The target was bS6, a protein of the small subunit of the bacterial ribosome. Its site comprised a β-sheet face, where hydrophobic side chains lay among charged ones, and an adjoining loop.

Target sequence: MNAYELTVVLPGKITPAKKKQVLEKIESLIKTLKGKVKKIEEWGEIELAYTIKKNTTGFFLHFILELESKSGKILNSKFRLEEDIIRYLLIKGGDL

Starting 92-residue minibinder: MNIKSFEDFVKFAEELIKQFMKQLANGDPKDVRKALAEALKNQGFSKDEAKKLVIIFLLFVSRGYEEGISAEEVKDEFLAQLAAFLKKRKQQ

Co-folded model of the target and the binder:
Amino acid sequence: MNAYELTVVLPGKITPAKKKQVLEKIESLIKTLKGKVKKIEEWGEIELAYTIKKNTTGFFLHFILELESKSGKILNSKFRLEEDIIRYLLIKGGDL
Amino acid sequence: MNIKSFEDFVKFAEELIKQFMKQLANGDPKDVRKALAEALKNQGFSKDEAKKLVIIFLLFVSRGYEEGISAEEVKDEFLAQLAAFLKKRKQQ
Repeated sequence: MNAYELTVVLPGKITPAKKKQVLEKIESLIKTLKGKVKKIEEWGEIELAYTIKKNTTGFFLHFILELESKSGKILNSKFRLEEDIIRYLLIKGGDL
Repeated sequence: MNIKSFEDFVKFAEELIKQFMKQLANGDPKDVRKALAEALKNQGFSKDEAKKLVIIFLLFVSRGYEEGISAEEVKDEFLAQLAAFLKKRKQQ
């Protein structure tokens, strides 16, 4: 079990209903991987100097997680299928 | 007007990007994250701003690798992002 930071970027104009659905999917996936969500921070809408999939703003979610090291590939494959996740970044943070 | 201070920060950010690219080739990006965060705080960004900017920087670099965007273009995009954050701070 290792410490990870996950950043997920959604379209800046995402509806509250879709945001809730994405959050629930992420939390459910972490639970299925036998990980733990230590903290969720909603950084909110941030205007980007570069467009991401035709979005000029992104809604940023930042997670502090505990995951097994093999979970990264599974998260990657699941996030690529999610239309509302326009970018994501998983960083191994060492022991928290 | 503090144009010289901003120009010094831009030069520092360029050096930090170069060091980050070198350290990716040689090992552990954790030291680059710490260096960037400290540099940003020394330039007057808050702890929260520095945390967010470090993550945004890493997103820009990762996009560069995935999409084949040059390191120079990634640098220009990040510098534009820094300028946007500085503009918010000067709204008084």

The binder initially met this site mainly through helix 3, with further contacts from helices 2 and 4. Each trial introduced mutations into the best binder so far, termed the reference, and was compared with it. All structures and effects described here were predicted by a model, and none was tested experimentally.

## Trial 1: positions 59, 63 and 66

Leu59→Trp/Arg63→Glu/Glu66→Lys altered helix 3, where the leucine packed against target Phe60 and Leu89, the arginine contacted and hydrogen-bonded to target Tyr50, and the glutamate formed a salt bridge with target Arg87. Computed binding went down sharply, and no reliable complex was obtained. Crowding by the indole and repulsion between the lysine and target Arg87 were both plausible causes.

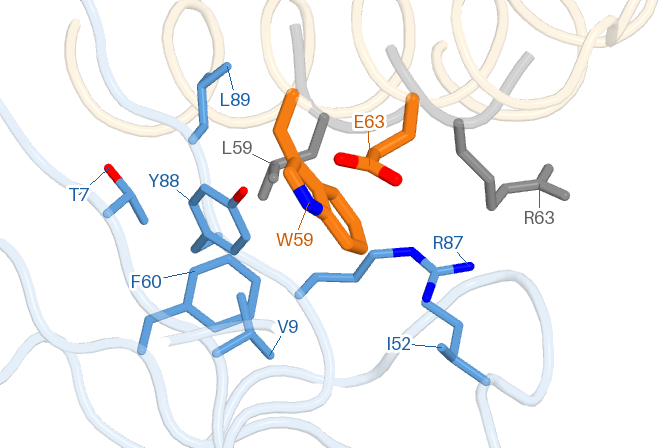
Leu59→Trp/Arg63→Glu near target Ile52, Phe60, Arg87 and Leu89, with old side chains gray, new ones orange and target residues blue. These views use one predicted model apiece and draw its polar contacts as dashes; the text goes by what most predictions agree on, which may be fewer bonds.

## Trial 2: positions 59 and 63

Leu59→Phe/Arg63→Glu again replaced the helix 3 residues facing target Phe60, Leu89 and Tyr50, this time leaving binder Glu66 intact. The predicted effect was strongly negative. The binder could not be placed with confidence even with the glutamate retained, implicating the aromatic ring at 59, the charge reversal at 63, or both.

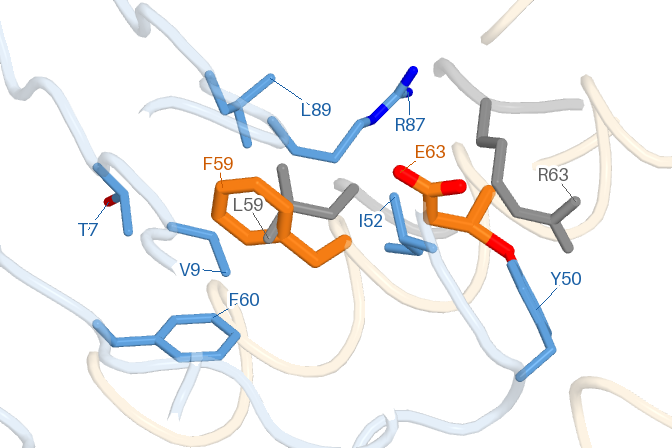
Leu59→Phe/Arg63→Glu beside target Tyr50, Phe60 and Leu89.

## Trial 3: positions 33 and 66

Arg33→Ala/Glu66→Pro replaced a helix 2 arginine that paired with target Glu5 and lay against target Ile91, along with the partner of target Arg87. The variant underperformed in silico. Both salt bridges vanished and the binder shifted, its Lys51 moving from target Glu41 to Glu5 and its Ile56 leaving target Phe60. New contacts with target Asp95 and Leu96 apparently did not compensate, and proline may also have distorted helix 3.

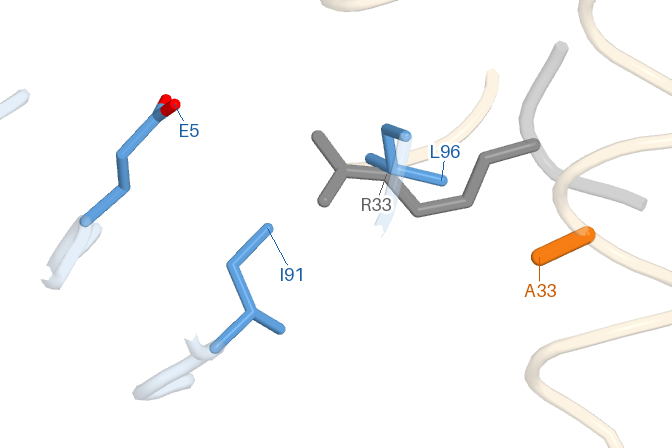
Arg33→Ala with target Glu5, Ile91 and Leu96.

## Trial 4: positions 63 and 66

Arg63→Tyr/Glu66→Leu put uncharged side chains in place of the helix 3 partners of target Tyr50 and Arg87. Predicted affinity was lower, and the binding geometry became uncertain. Leucine could not balance the charge of target Arg87, and a rigid ring may have fitted position 63 less readily than a flexible chain.

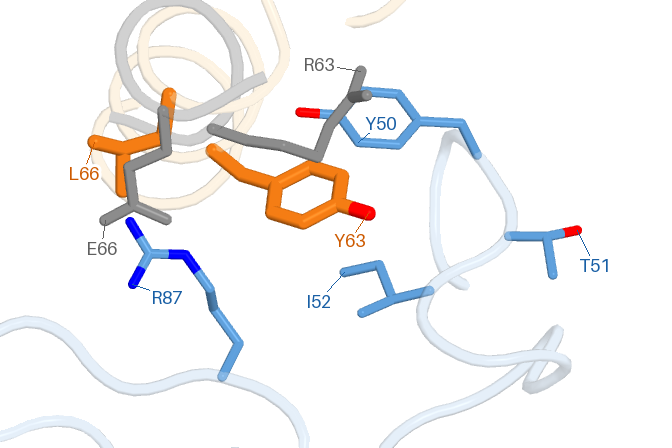
Arg63→Tyr/Glu66→Leu near target Tyr50, Ile52 and Arg87.

## Trial 5: positions 59 and 66

Leu59→Val/Glu66→Arg shortened the side chain resting on target Phe60 and Leu89 and reversed the charge opposite target Arg87. Computed binding went down. No dependable arrangement emerged, but reduced hydrophobic contact and repulsion between the arginines were possible explanations.

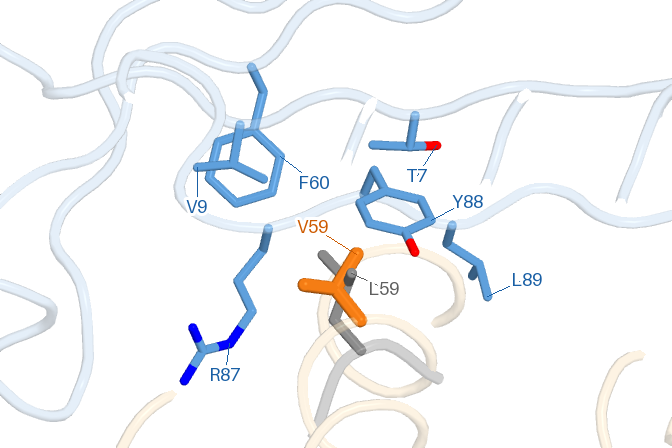
Leu59→Val beside target Val9, Phe60 and Leu89.

## Trial 6: position 77

Glu77→Met changed a helix 4 residue that lay against target Tyr50. The mutant outperformed the reference in silico and replaced it. Methionine kept the contact, binder Ala80 also reached the tyrosine, and binder Arg63 gained a hydrogen bond to the backbone of target Thr51. A flexible thioether probably suited the aromatic ring better than a carboxylate, which is costly to shield from water.

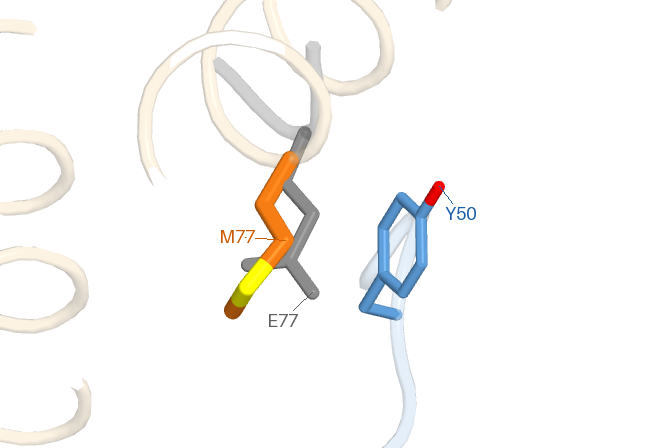
Glu77→Met next to target Tyr50.

## Trial 7: positions 63 and 67

In Arg63→Lys/Glu67→Leu, the original arginine bonded to the backbone of target Thr51 and packed against target Arg87, whereas the neighboring helix 3 glutamate had no persistent partner. The predicted effect was negative. Lysine preserved the hydrogen bond but not the packing, the leucine found no partner, and binder Ala80 left target Tyr50. Thinner coverage of this patch may have outweighed a new contact between binder Lys51 and target His62.

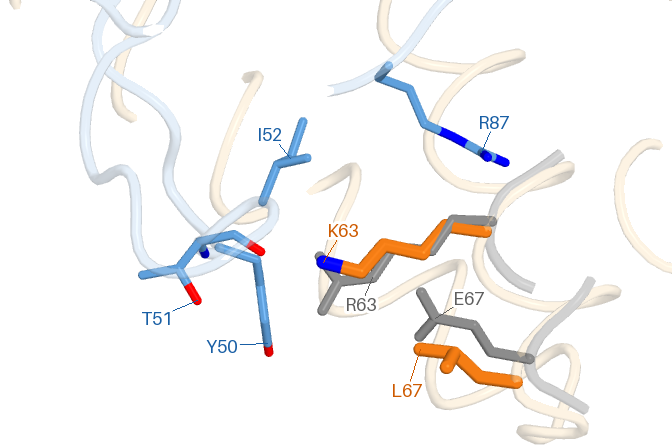
Arg63→Lys/Glu67→Leu near target Tyr50, Thr51 and Arg87.

## Trial 8: positions 58 and 59

Leu58→Ala/Leu59→Ala truncated adjacent helix 3 leucines, both of which touched target Leu89, with the second also reaching target Phe60. Predicted affinity was much lower, and no credible complex formed. Methyl groups were presumably too small to cover this hydrophobic part of the sheet.

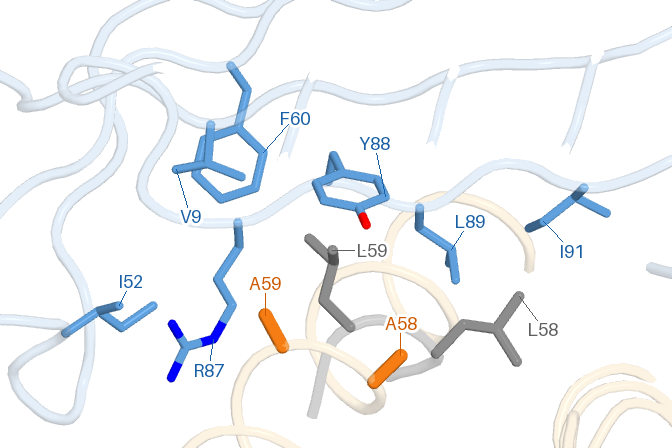
Leu58→Ala/Leu59→Ala facing target Phe60, Leu89 and Ile91.

## Trial 9: positions 26 and 84

Asn26→Phe/Ala84→Ile enlarged a loop residue and a helix 4 residue, neither in steady contact with the target. Computed binding went up, and both mutations were carried forward. The isoleucine packed against target Glu47 and Ala49, while the phenylalanine remained unengaged and binder Ala80 lost its contact with target Tyr50. Added nonpolar contact at 84 was the more evident explanation, although it was not tested alone.

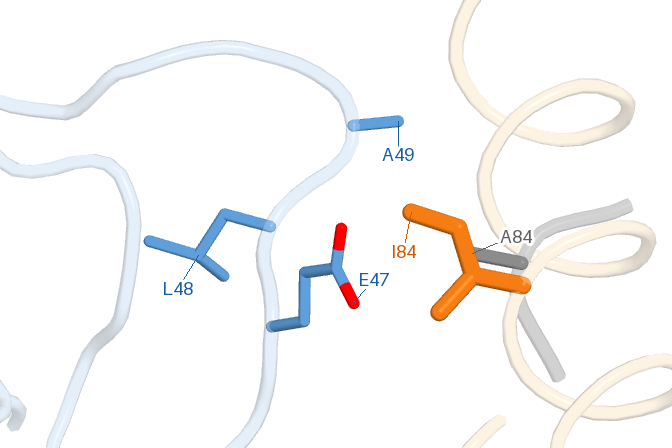
Ala84→Ile alongside target Glu47, Leu48 and Ala49.

## Trial 10: positions 51 and 80

Lys51→Arg/Ala80→Arg replaced a helix 3 lysine that paired with target Glu41 and lay on target Trp43, and a helix 4 alanine that grazed target Ala49. Predicted affinity was essentially unchanged, so the reference was kept. Binder Arg51 retained the salt bridge without the tryptophan contact, and binder Arg80 only brushed the target loop. Either cation appeared adequate opposite target Glu41.

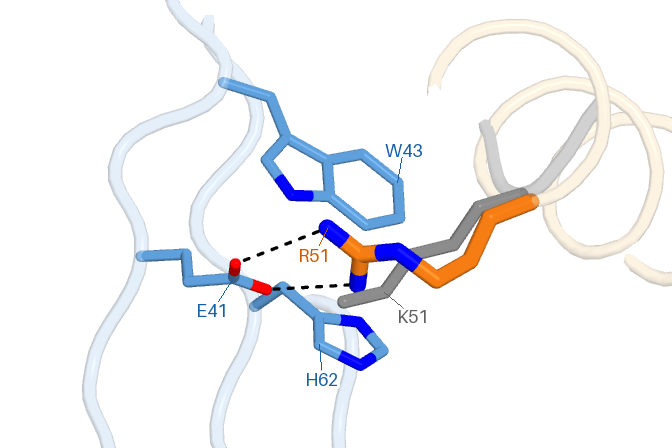
Lys51→Arg with target Glu41, Trp43 and His62.

## Trial 11: position 33

Arg33→Ile removed the helix 2 charge paired with target Glu5, on a side chain that also touched target Ile91. This single mutant underperformed in silico. Isoleucine settled against target Leu96, and binder Lys51 again abandoned target Glu41 for Glu5. The switch suggested that the lysine could not serve both glutamates once the arginine was gone.

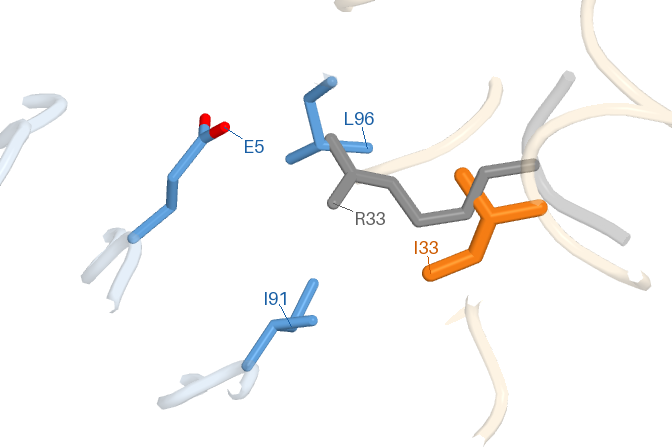
Arg33→Ile near target Glu5, Ile91 and Leu96.

## Trial 12: positions 55 and 56

Ile55→Val/Ile56→Val trimmed two helix 3 residues, the first lying on target Thr7, Trp43 and His62 and the second on target Phe60. Computed binding went down. Binder Val55 no longer reached the histidine and Val56 scarcely met the phenylalanine, although binder Leu59 gained contact with target Arg87. Shortening both neighbors probably loosened the packing on the sheet.

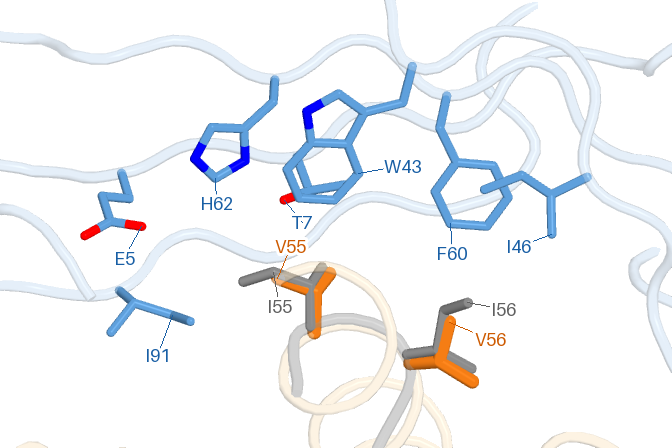
Ile55→Val/Ile56→Val against target Thr7, Trp43, Phe60 and His62.

## Trial 13: positions 59 and 63

Leu59→Ile/Arg63→Met changed the helix 3 leucine on target Phe60 and Leu89 and the arginine contacting target Thr51 and Arg87. The predicted effect was positive, and the variant became the reference. Isoleucine kept only the Leu89 contact, but methionine packed among target Tyr50, Ile52 and Arg87. Binder Phe60 now also touched that tyrosine, and binder Glu67 hydrogen-bonded to it. A flexible, neutral chain at 63 may have filled this niche better than the charged or aromatic residues tried, although the contribution of the isoleucine was not separated.

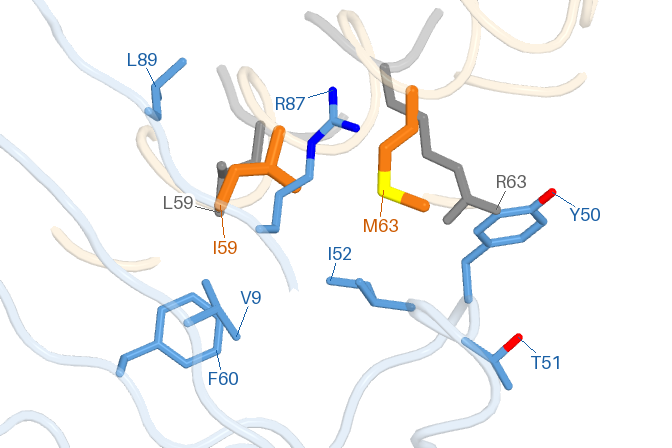
Leu59→Ile/Arg63→Met among target Tyr50, Ile52, Arg87 and Leu89.

## Trial 14: positions 33, 56 and 67

Arg33→His/Ile56→Val/Glu67→Ser altered the binder residues contacting, respectively, target Glu5, Ile91 and Leu96; target Phe60; and target Tyr50. The variant underperformed in silico by a wide margin. Histidine kept only the Leu96 contact and serine lost the hydrogen bond, while valine still touched the phenylalanine. Binder Lys51 once more left target Glu41, turning to Glu5 and His62. The polar losses at separate parts of the site probably compounded one another.

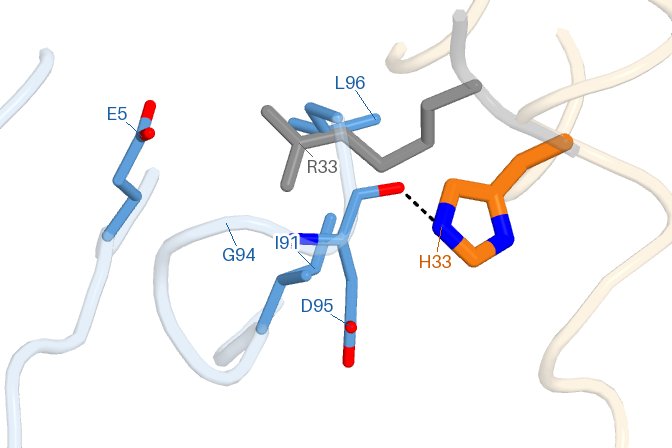
Arg33→His near target Glu5, Ile91 and Leu96.

## Trial 15: positions 29, 55 and 57

Pro29→Lys/Ile55→Val/Phe57→Met replaced a loop proline that grazed target Ile91, the helix 3 isoleucine on target Thr7, Trp43, His62 and Leu89, and a helix 3 phenylalanine without a stable target partner. Predicted affinity was higher, and all three mutations were retained. Valine kept the Thr7 and Trp43 contacts, and neither other new residue engaged the target. Binder Phe26 reached target Leu89, whereas binder Arg33 let go of target Glu5 and Ile91. The contacts did not clearly explain the gain, although removing the proline may have let the loop resettle. Valine's acceptability here hinted that position 56 had mattered more in trial 12.

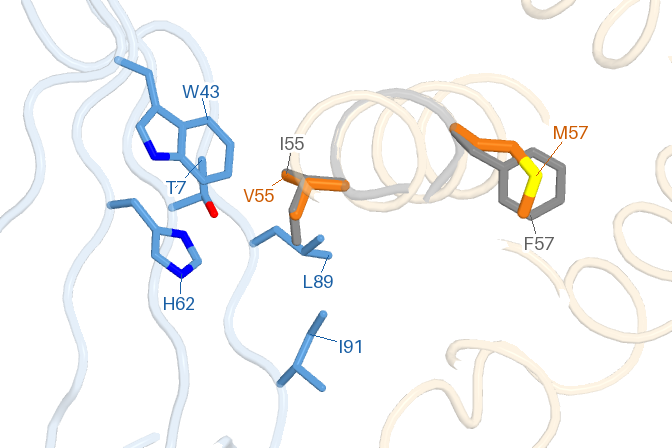
Ile55→Val/Phe57→Met near target Thr7, Trp43, His62 and Leu89.

## Trial 16: positions 58 and 59

Leu58→Phe/Ile59→Ala enlarged one helix 3 residue packed on target Leu89 and shrank the other. Computed binding fell steeply. The phenylalanine hardly touched that leucine, and the binder moved, bringing its alanine against target Thr7 and Leu89. Despite new packing on target Trp43, Ile46 and Leu48, binder Phe26 and Lys51 lost their partners. Redistributing the bulk probably changed how the helix sat on the sheet.

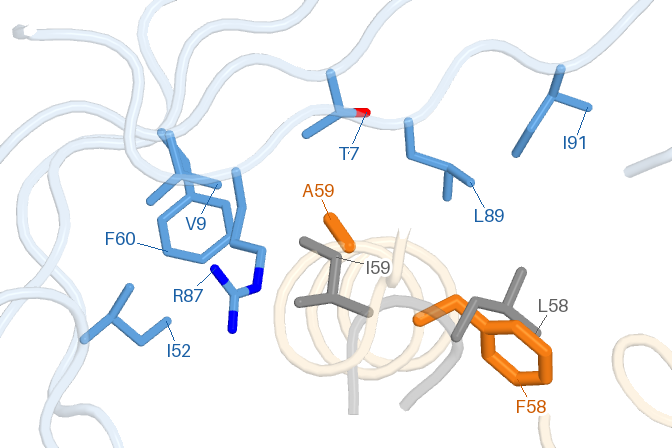
Leu58→Phe/Ile59→Ala facing target Thr7, Leu89 and Ile91.

## Trial 17: positions 7 and 48

Glu7→Lys/Asp48→Ser removed acidic residues from helices 1 and 3, neither with a lasting target contact. The predicted effect was neutral, and the reference stood. Both replacements stayed clear of the interface, which probably explained the tolerance. Binder Arg33 and Leu58 gained packing on target Ile91, and the arginine bonded to the backbone of target Lys92, without evident benefit.

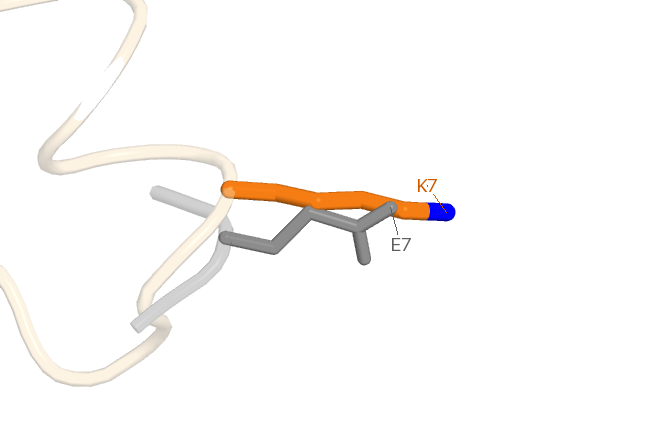
Glu7→Lys, with no target residue close enough to be drawn.

## Trial 18: positions 47 and 87

Lys47→Arg/Lys87→Arg exchanged lysines in helices 3 and 4 that had no consistent target partners. Computed binding stayed about level, and the mutations were not adopted. Binder Arg47 remained unengaged, while binder Arg87 and Lys88 formed salt bridges with target Glu47. Such peripheral ion pairs probably gained little over their interactions with water.

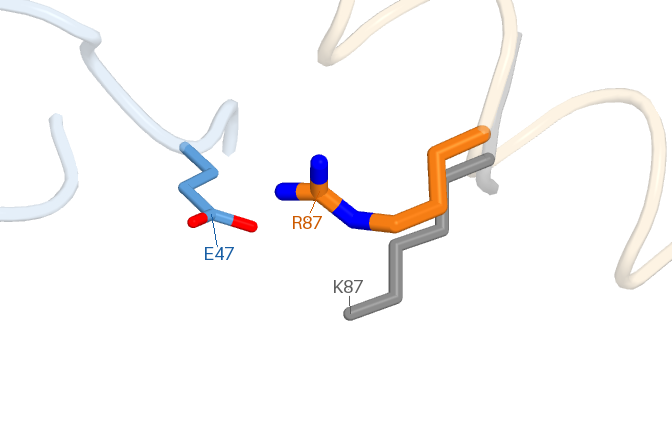
Binder Lys87→Arg beside target Glu47.

## Final design and target preferences

The best design was that of trial 15, which far outperformed the starting binder in silico and had a confidently predicted interface. It carried Asn26→Phe/Pro29→Lys/Ile55→Val/Phe57→Met/Leu59→Ile/Arg63→Met/Glu77→Met/Ala84→Ile.

Final sequence: MNIKSFEDFVKFAEELIKQFMKQLAFGDKKDVRKALAEALKNQGFSKDEAKKLVVIMLIFVSMGYEEGISAEEVKDMFLAQLAIFLKKRKQQ

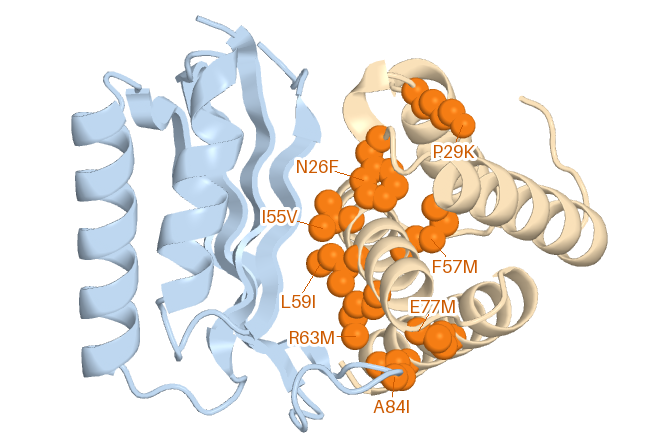
The final complex, with the target pale blue, the binder pale orange and side chains differing from the start as orange spheres.

On the sheet, the predictions favored medium-sized aliphatic side chains: leucine at binder position 58 and leucine or isoleucine at 59 against target Leu89, isoleucine at 56 against target Phe60, and valine or isoleucine at 55 against target Thr7 and Trp43. Along the target loop they favored nonpolar packing, with methionine at binder positions 63 and 77 around Tyr50 and isoleucine at 84 against Glu47 and Ala49. Binder Phe60 and Phe85 added packing on target Tyr50 and Ile46, respectively, and binder Gln81 bonded to the loop backbone, but none of these was varied.

The favored polar groups were a cation at binder position 51 for target Glu41, glutamate at 66 beside Ser62 for target Arg87, and glutamate at 67 for target Tyr50. Arginine at 33 was preferred to every replacement tried, even though its salt bridge was absent from the final model.

The predictions argued against aromatic residues or alanine at binder positions 58 and 59, shortening 56, and replacing Glu66, although each was tested only alongside other mutations. Extra peripheral salt bridges brought no computed advantage.